# Reading a minibinder's interface with Csx16, edit by edit

The starting design is a 64-residue minibinder that lies along the edge of a strand in its target, the CRISPR-associated protein Csx16 from Gammaproteobacteria.

Target sequence: MTVYFVSRHAGARDWLARQGLAVDQQIAHLDPAGVIQGDTVIGTLPVNLAAEVCARGARYVHLSLQLPLDRRGQELTADELEAHGARLQAYTVSAV

Starting binder: DSDDGFEQIVERTFKSERAMQRFAKRMARKLKKQGYGKVLAVMLMDPENKVWVIIIAAARAENQ

A model of the two together, with the target as the first chain:
Amino acid sequence: MTVYFVSRHAGARDWLARQGLAVDQQIAHLDPAGVIQGDTVIGTLPVNLAAEVCARGARYVHLSLQLPLDRRGQELTADELEAHGARLQAYTVSAV
Amino acid sequence: DSDDGFEQIVERTFKSERAMQRFAKRMARKLKKQGYGKVLAVMLMDPENKVWVIIIAAARAENQ
């Protein structure tokens, strides 16, 4: 079982460690074909990709944060992520 | 984050998972009649307020 973290933020692994989460792989882009049942994917996936993760039996944990426009696209440290209200929420995304 | 062709249609809360699931099915049928090809339910449990939160996202059929 693998814990993927899909993020471009430089401090994101450290921030997740503060939350008590061990991450096996940090990647910029997820290929959902490699996701199997029992895996966990943490990140900010587009809704259709999150649905594929859930359909494969993996848990999707969404990273939410409030990022001002002048910081968009920048890699953030763990302290900066916390300052911008980073939080984790487990979502279930399903086709209906 | 709506560049995948999905748009947020509605956000609702429910006190029970069953009520949320019924709403999701009802919305899916309605939106498909309106020309949406794919309807997704984004669901979570808010433990502080003891409610289920659902966001309905949908994409037009021509974008499939």

All structures here are computed, and every verdict on binding is a prediction from a modelled interface rather than a measurement.

The binder's second strand pairs with the target's C-terminal stretch: binder Val39, Ala41 and Met43 form backbone hydrogen bonds with target Val96, Ser94 and Thr92, respectively. The alternating binder side chains, Leu40, Val42 and Leu44, cover a largely nonpolar surface running from target Val47 to Tyr91. The binder's N-terminal loop rests near target Pro46, Val47 and Asn48, while its first helix meets target Val96.

Each variant is built from, and compared with, the best design so far, called the incumbent.

## D4R/A41Y

Binder Asp4 rests on target Pro46 and hydrogen-bonds to the backbone of Val47, while binder Ala41 pairs with target Ser94. With arginine and tyrosine in their places, the variant is predicted to bind far more weakly.

The model cannot place it reliably on the target. A tyrosine ring may crowd the paired strands, but the charge reversal in the loop could also contribute.

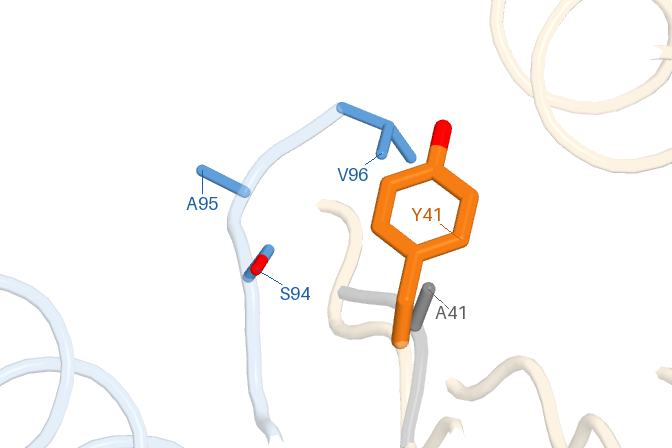
A41Y laid onto the incumbent's pose, with the old side chain in gray, the new one in orange, and target Ser94, Ala95 and Val96 in blue. These views use one predicted model apiece and draw its polar contacts as dashes; a bond that most other predictions lack is treated as absent in the text.

## D4Y/A41N

Here Asp4, beside target Pro46 and Val47, becomes tyrosine, and Ala41, opposite target Ser94, becomes asparagine. The result is expected to be a much weaker binder.

Again no dependable complex emerges. Asparagine is a poor strand former and can compete for backbone hydrogen bonds, though its effect cannot be separated from that of Tyr4.

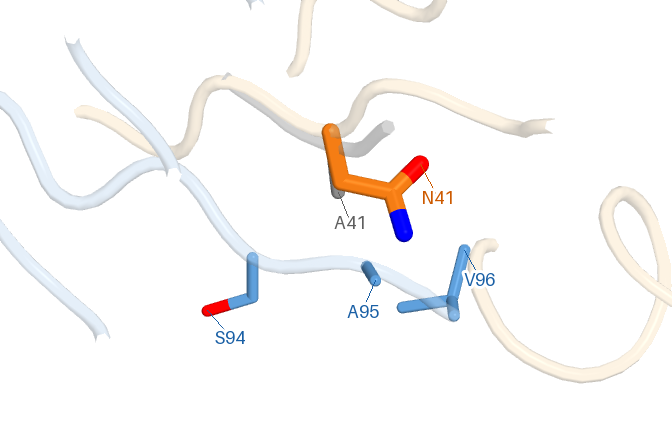
A41N overlaid on the incumbent's pose, beside target Ser94, Ala95 and Val96.

## A24M/A28I

In the binder's first helix, Ala24 grazes target Val96 and Ala28 sits against it. Changing them to methionine and isoleucine is predicted to weaken binding sharply.

The variant's placement is too uncertain to show new contacts. Small side chains may be what allows the end of the target chain to lie against this helix.

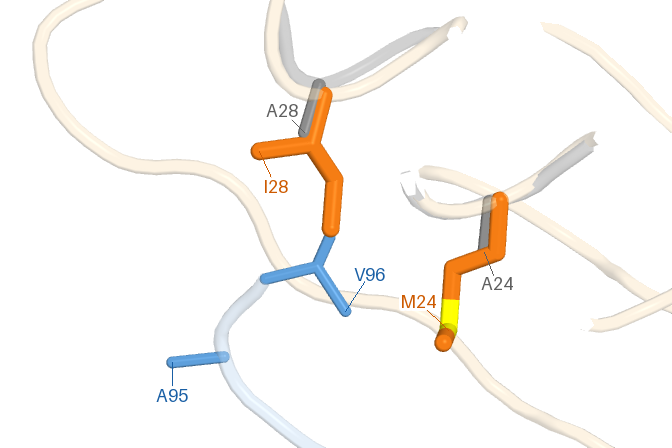
A24M/A28I superimposed on the incumbent's pose, with target Ala95 and Val96.

## A24I/A28F

The same alanines near target Val96 now become isoleucine and phenylalanine. This variant is far less likely to bind, by the model.

It too lacks a trustworthy docked structure. Different hydrophobic pairs give the same result, which suggests limited room at one or both positions.

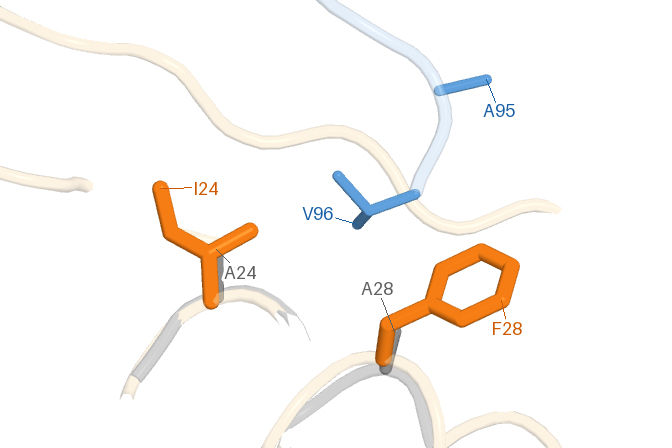
A24I/A28F laid onto the incumbent's pose, with target Ala95 and Val96.

## F6Q/L40I

Binder Phe6, in the loop, leans on target Val47 and Asn48. Binder Leu40 touches those residues as well as target Ala51, Val93 and Ala95. Substituting glutamine and isoleucine gives a design expected to be a far weaker binder.

No clear binding arrangement is found. Glutamine removes an aromatic cover from the patch, and isoleucine branches closer to the backbone than leucine, so either could spoil the fit.

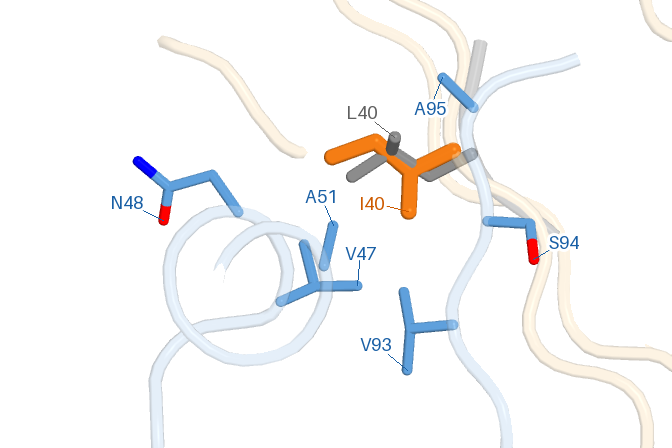
L40I overlaid on the incumbent's pose, among target Val47, Asn48, Ala51, Val93, Ser94 and Ala95.

## A41M

Binder Ala41, the backbone partner of target Ser94, changes alone to methionine. The variant is predicted to bind much more weakly, and the starting design remains the incumbent.

This edit is enough by itself to leave the complex poorly defined. Methionine can make the same backbone bonds as alanine, so the likely problem is the space its side chain needs.

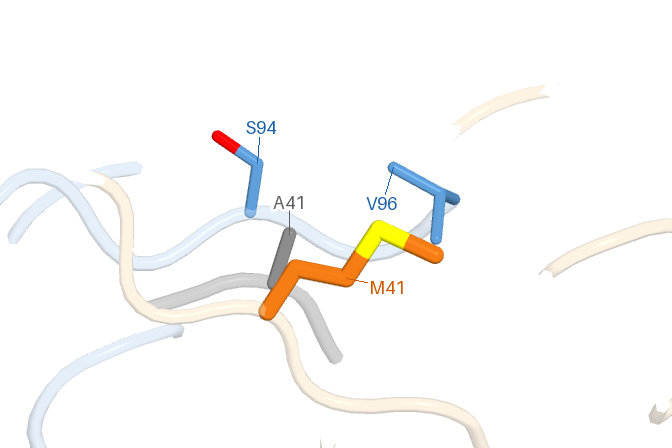
A41M superimposed on the incumbent's pose, near target Ser94 and Val96.

## L44R

Leu44, toward the end of the binder's pairing strand, lies against target Tyr91. Arginine here is predicted to strengthen binding greatly, and the variant becomes the incumbent.

Arg44 keeps the contact with target Tyr91 and also reaches Gln89. Arginine plausibly suits this partly polar spot because its hydrocarbon stem can lie along a ring while its charged tip stays near polar groups and water.

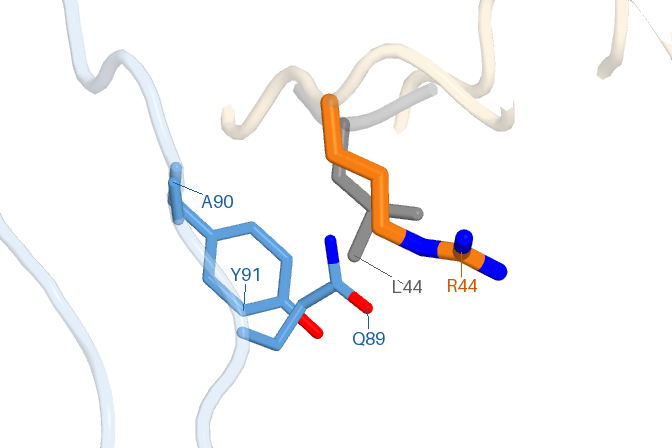
L44R with target Gln89, Ala90 and Tyr91.

## D3N

Asp3, in the binder's N-terminal loop, has no lasting contact with the target. With asparagine there, the design is expected to bind about as well as before, so the edit is not kept.

Asn3 does form a hydrogen bond to the backbone of target Val47. The cost of ordering a loop and displacing water may offset what that bond provides.

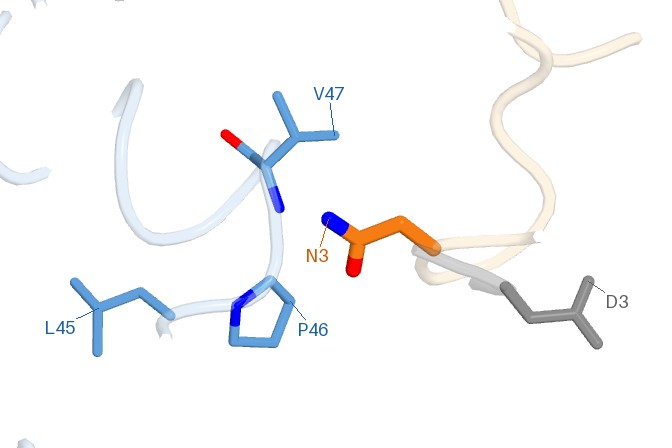
D3N beside target Leu45, Pro46 and Val47.

## D4G/V42A

In the incumbent, binder Asp4 only brushes target Pro46, Val47 and Asn48, while binder Val42 sits on target Tyr91 and Val93. Trimmed to glycine and alanine at these positions, the variant is predicted to bind more tightly. Both edits are carried forward.

Gly4 makes glancing contact with target Asn48, and Ala42 still meets target Tyr91 and Val93. Binder Arg44 also gains a hydrogen bond to that tyrosine. A smaller residue at 42 may let the pair settle together, or glycine may relax the loop; neither edit is tested alone.

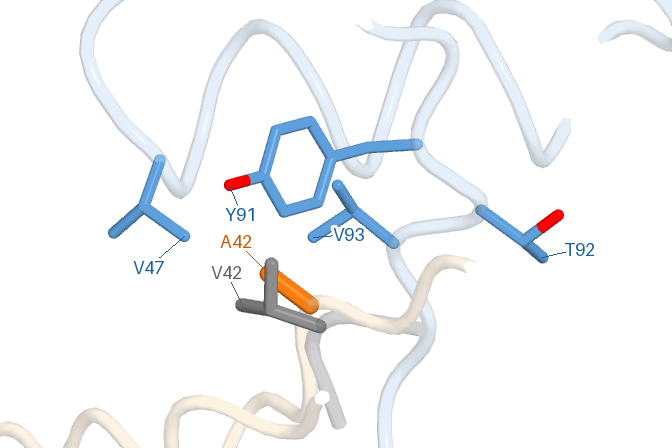
V42A among target Val47, Tyr91, Thr92 and Val93.

## A41W/M43F

Binder Ala41 and Met43 pair through their backbones with target Ser94 and Thr92. With tryptophan and phenylalanine at these sites, the design is much less likely to bind, by the model.

There is no reliable complex to inspect. Crowding by Trp41 would agree with the A41M result, while the role of Phe43 remains unknown.

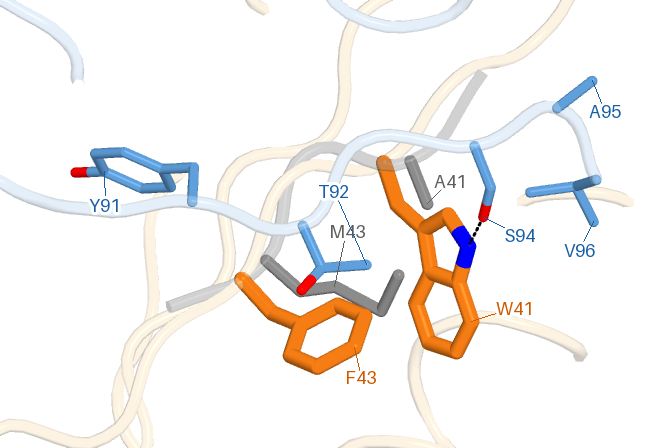
A41W/M43F with target Tyr91, Thr92, Ser94, Ala95 and Val96.

## L40M/R44K

Binder Leu40 nestles among target Val47, Asn48, Ala51 and Ala95. Binder Arg44 touches target Gln89 and Tyr91 and hydrogen-bonds to the latter. Exchanging them for methionine and lysine is predicted to weaken binding, so the incumbent stands.

Met40 loses target Ala51, and Lys44 keeps its packing with Tyr91 but loses both Gln89 and the hydrogen bond. Elsewhere, binder Ile55 meets target Tyr91, and binder Ala42 parts from target Val93. The edits preserve hydrophobicity and charge, which suggests that exact shape matters at one or both sites.

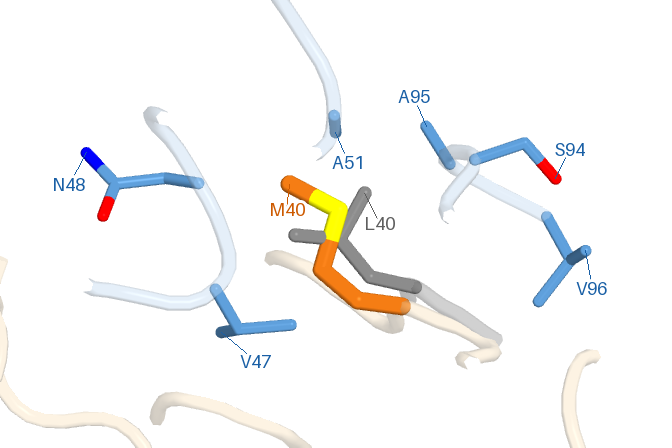
L40M with target Val47, Asn48, Ala51, Ser94, Ala95 and Val96.

## D3N/A57F

Binder Asp3 now skims target Pro46 and Asn48, and Ala57, on the binder's third strand, touches target Val47. The variant with asparagine and phenylalanine is expected to be a stronger binder, and it takes over as the incumbent.

Asn3 lies against target Val47 and hydrogen-bonds to its backbone, while Phe57 contacts the same valine. The larger ring may bury it more fully. D3N alone made little difference earlier, but its neighbour was then Asp4, so the gain cannot be assigned to Phe57 alone.

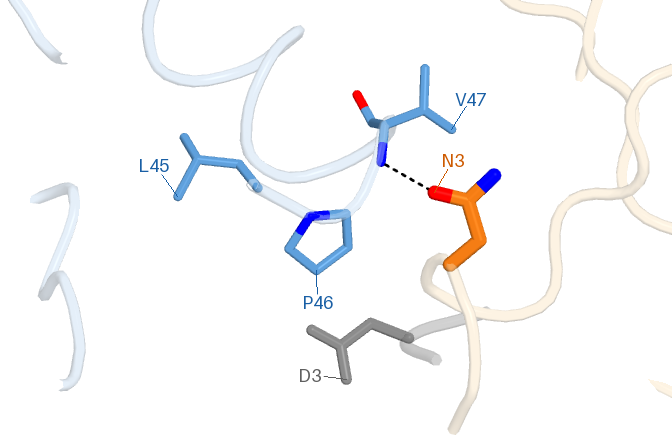
D3N with target Leu45, Pro46 and Val47, the earlier binder laid onto the new pose.

## S2N/Q21K

Neither Ser2 in the binder's loop nor Gln21 in its first helix holds a steady contact with Csx16. Changing them to asparagine and lysine leaves predicted binding about the same, and the incumbent stays.

The new side chains do not engage the target either, which probably explains the indifference.

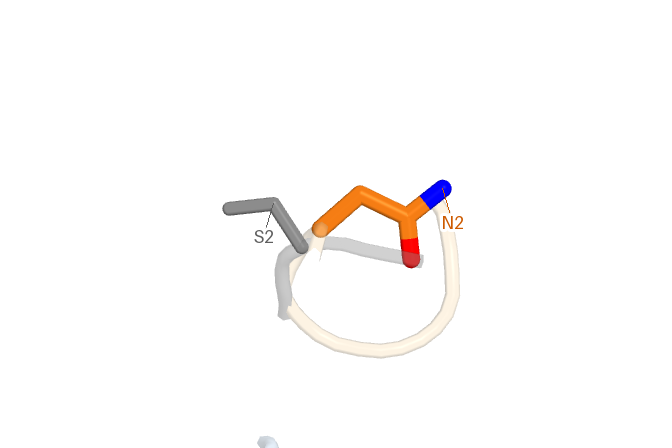
S2N, with no target residue near enough to draw.

## M43Q

Binder Met43, paired with target Thr92, becomes glutamine. The variant is about as likely to bind as the incumbent, by the model, and is not adopted.

Gln43 retains the backbone hydrogen bond. This position seems to contribute mainly through its main chain, at least for flexible side chains of similar size.

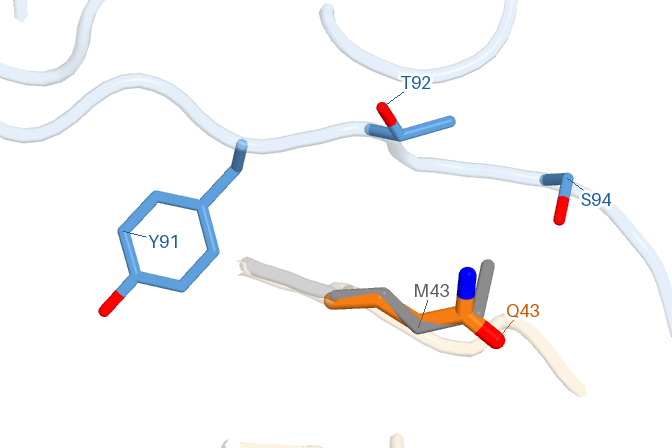
M43Q beside target Tyr91, Thr92 and Ser94.

## A41L/R44F

Leucine replaces binder Ala41, opposite target Ser94, and phenylalanine replaces binder Arg44, which contacts target Gln89 and hydrogen-bonds to Tyr91. Together they are predicted to weaken binding severely.

Leu41 keeps the backbone bond and touches target Val96, as binder Val39 now does too. Phe44 contacts target Gln89 and Tyr91 without the hydrogen bond. Binder Ala24 loses its contact with target Val96, and binder Asn3 its bond to target Val47. Leucine may be nudging the target's tail away from the helix, although the loss of arginine could matter as much.

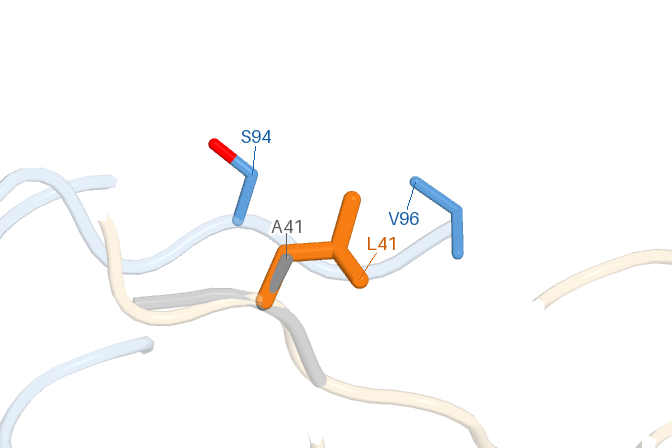
A41L with target Ser94 and Val96.

## K30E

Lys30, on the binder's first helix, makes no persistent contact with the target. With its charge reversed by glutamate, the variant is predicted to bind about as tightly, leaving the incumbent in place.

Glu30 also stays clear of the interface, so charge here appears to matter little.

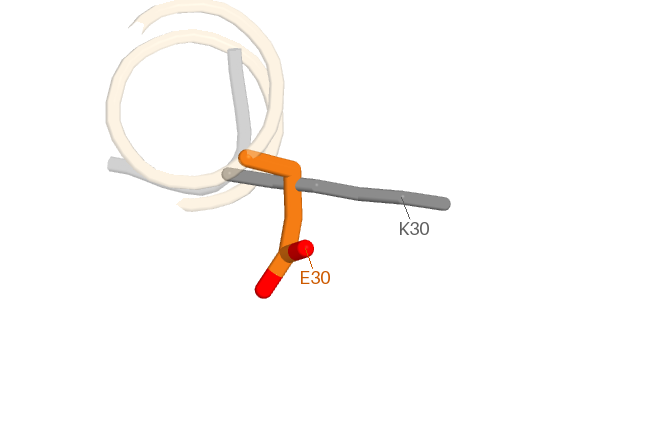
K30E, with no target residue within drawing distance.

## Q21K

Binder Gln21, a helix residue without a regular target partner, changes to lysine on its own. Expected binding is essentially unchanged, and the edit is set aside.

Lys21 finds no partner either, in agreement with S2N/Q21K.

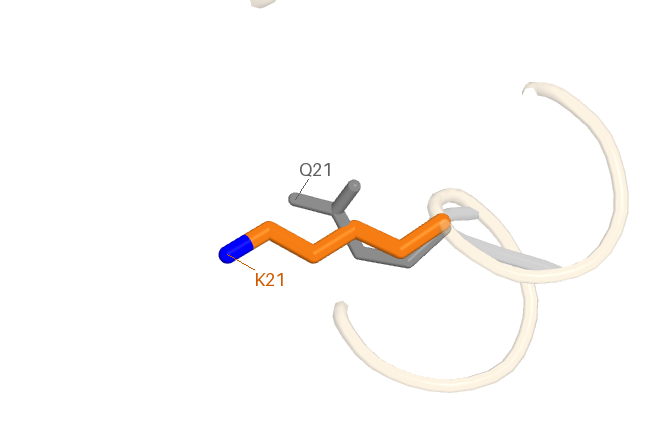
Q21K, with no target residue close enough to show.

## K32R

Binder Lys32 reaches from the helix to hydrogen-bond with the backbone of target Val96. Arginine in its place is predicted to leave binding roughly level, so lysine stays.

Arg32 makes the same bond. Either long, positively charged donor seems able to serve the end of the target chain.

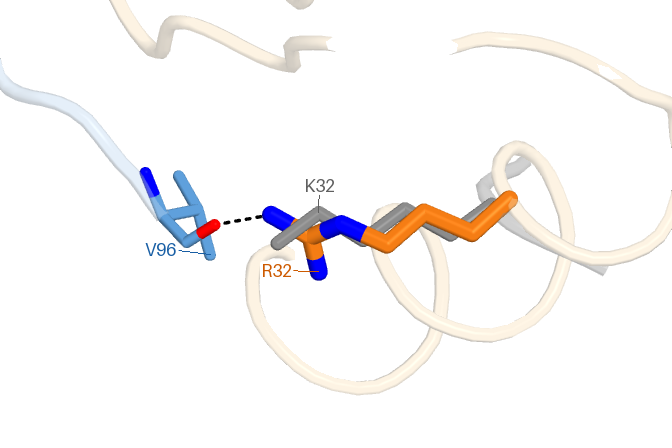
K32R next to target Val96.

## The best design: D3N/D4G/V42A/L44R/A57F

The highest-ranked sequence is: DSNGGFEQIVERTFKSERAMQRFAKRMARKLKKQGYGKVLAAMRMDPENKVWVIIIFAARAENQ

It is predicted to bind far more tightly than the starting design, and its interface is modelled with confidence. The original strand pairing remains, with added contacts around target Val47 on one side and Gln89 and Tyr91 on the other.

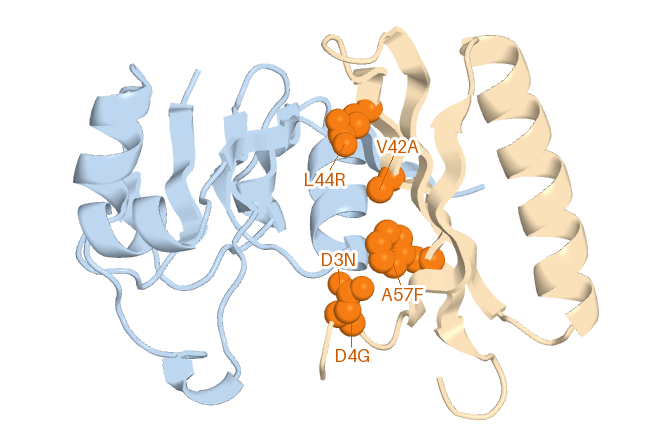
The whole final complex, with the target in pale blue, the binder in pale orange, and side chains that differ from the start as orange spheres.

## What Csx16 wants from a binder

The predictions favor a strand whose backbone pairs with target Thr92, Ser94 and Val96, here through binder positions 43, 41 and 39. Position 43 accepts methionine or glutamine, but position 41 appears to need a small side chain. Every variant enlarging Ala41 is predicted to bind far more weakly, though only methionine is tested alone. Around target Val96, the model prefers the alanine pair at binder 24 and 28, with lysine or arginine at 32.

At target Gln89 and Tyr91, arginine at binder 44 gives the clearest predicted gain from a single edit, with binder Ala42 and Ile55 also lining the tyrosine. Around target Val47, the favored arrangement is a nonpolar cover of binder Phe6, Leu40 and Phe57, plus a hydrogen bond from Asn3, next to Gly4. Support for this arrangement, and for Ala42, comes from paired edits, so individual contributions are less certain.

The predictions argue against adding bulk at binder 41 or at 24 and 28 together, and against assuming that similar residues can stand in for Leu40 and Arg44. Edits at binder 2, 21 and 30, away from the interface, are expected to change little.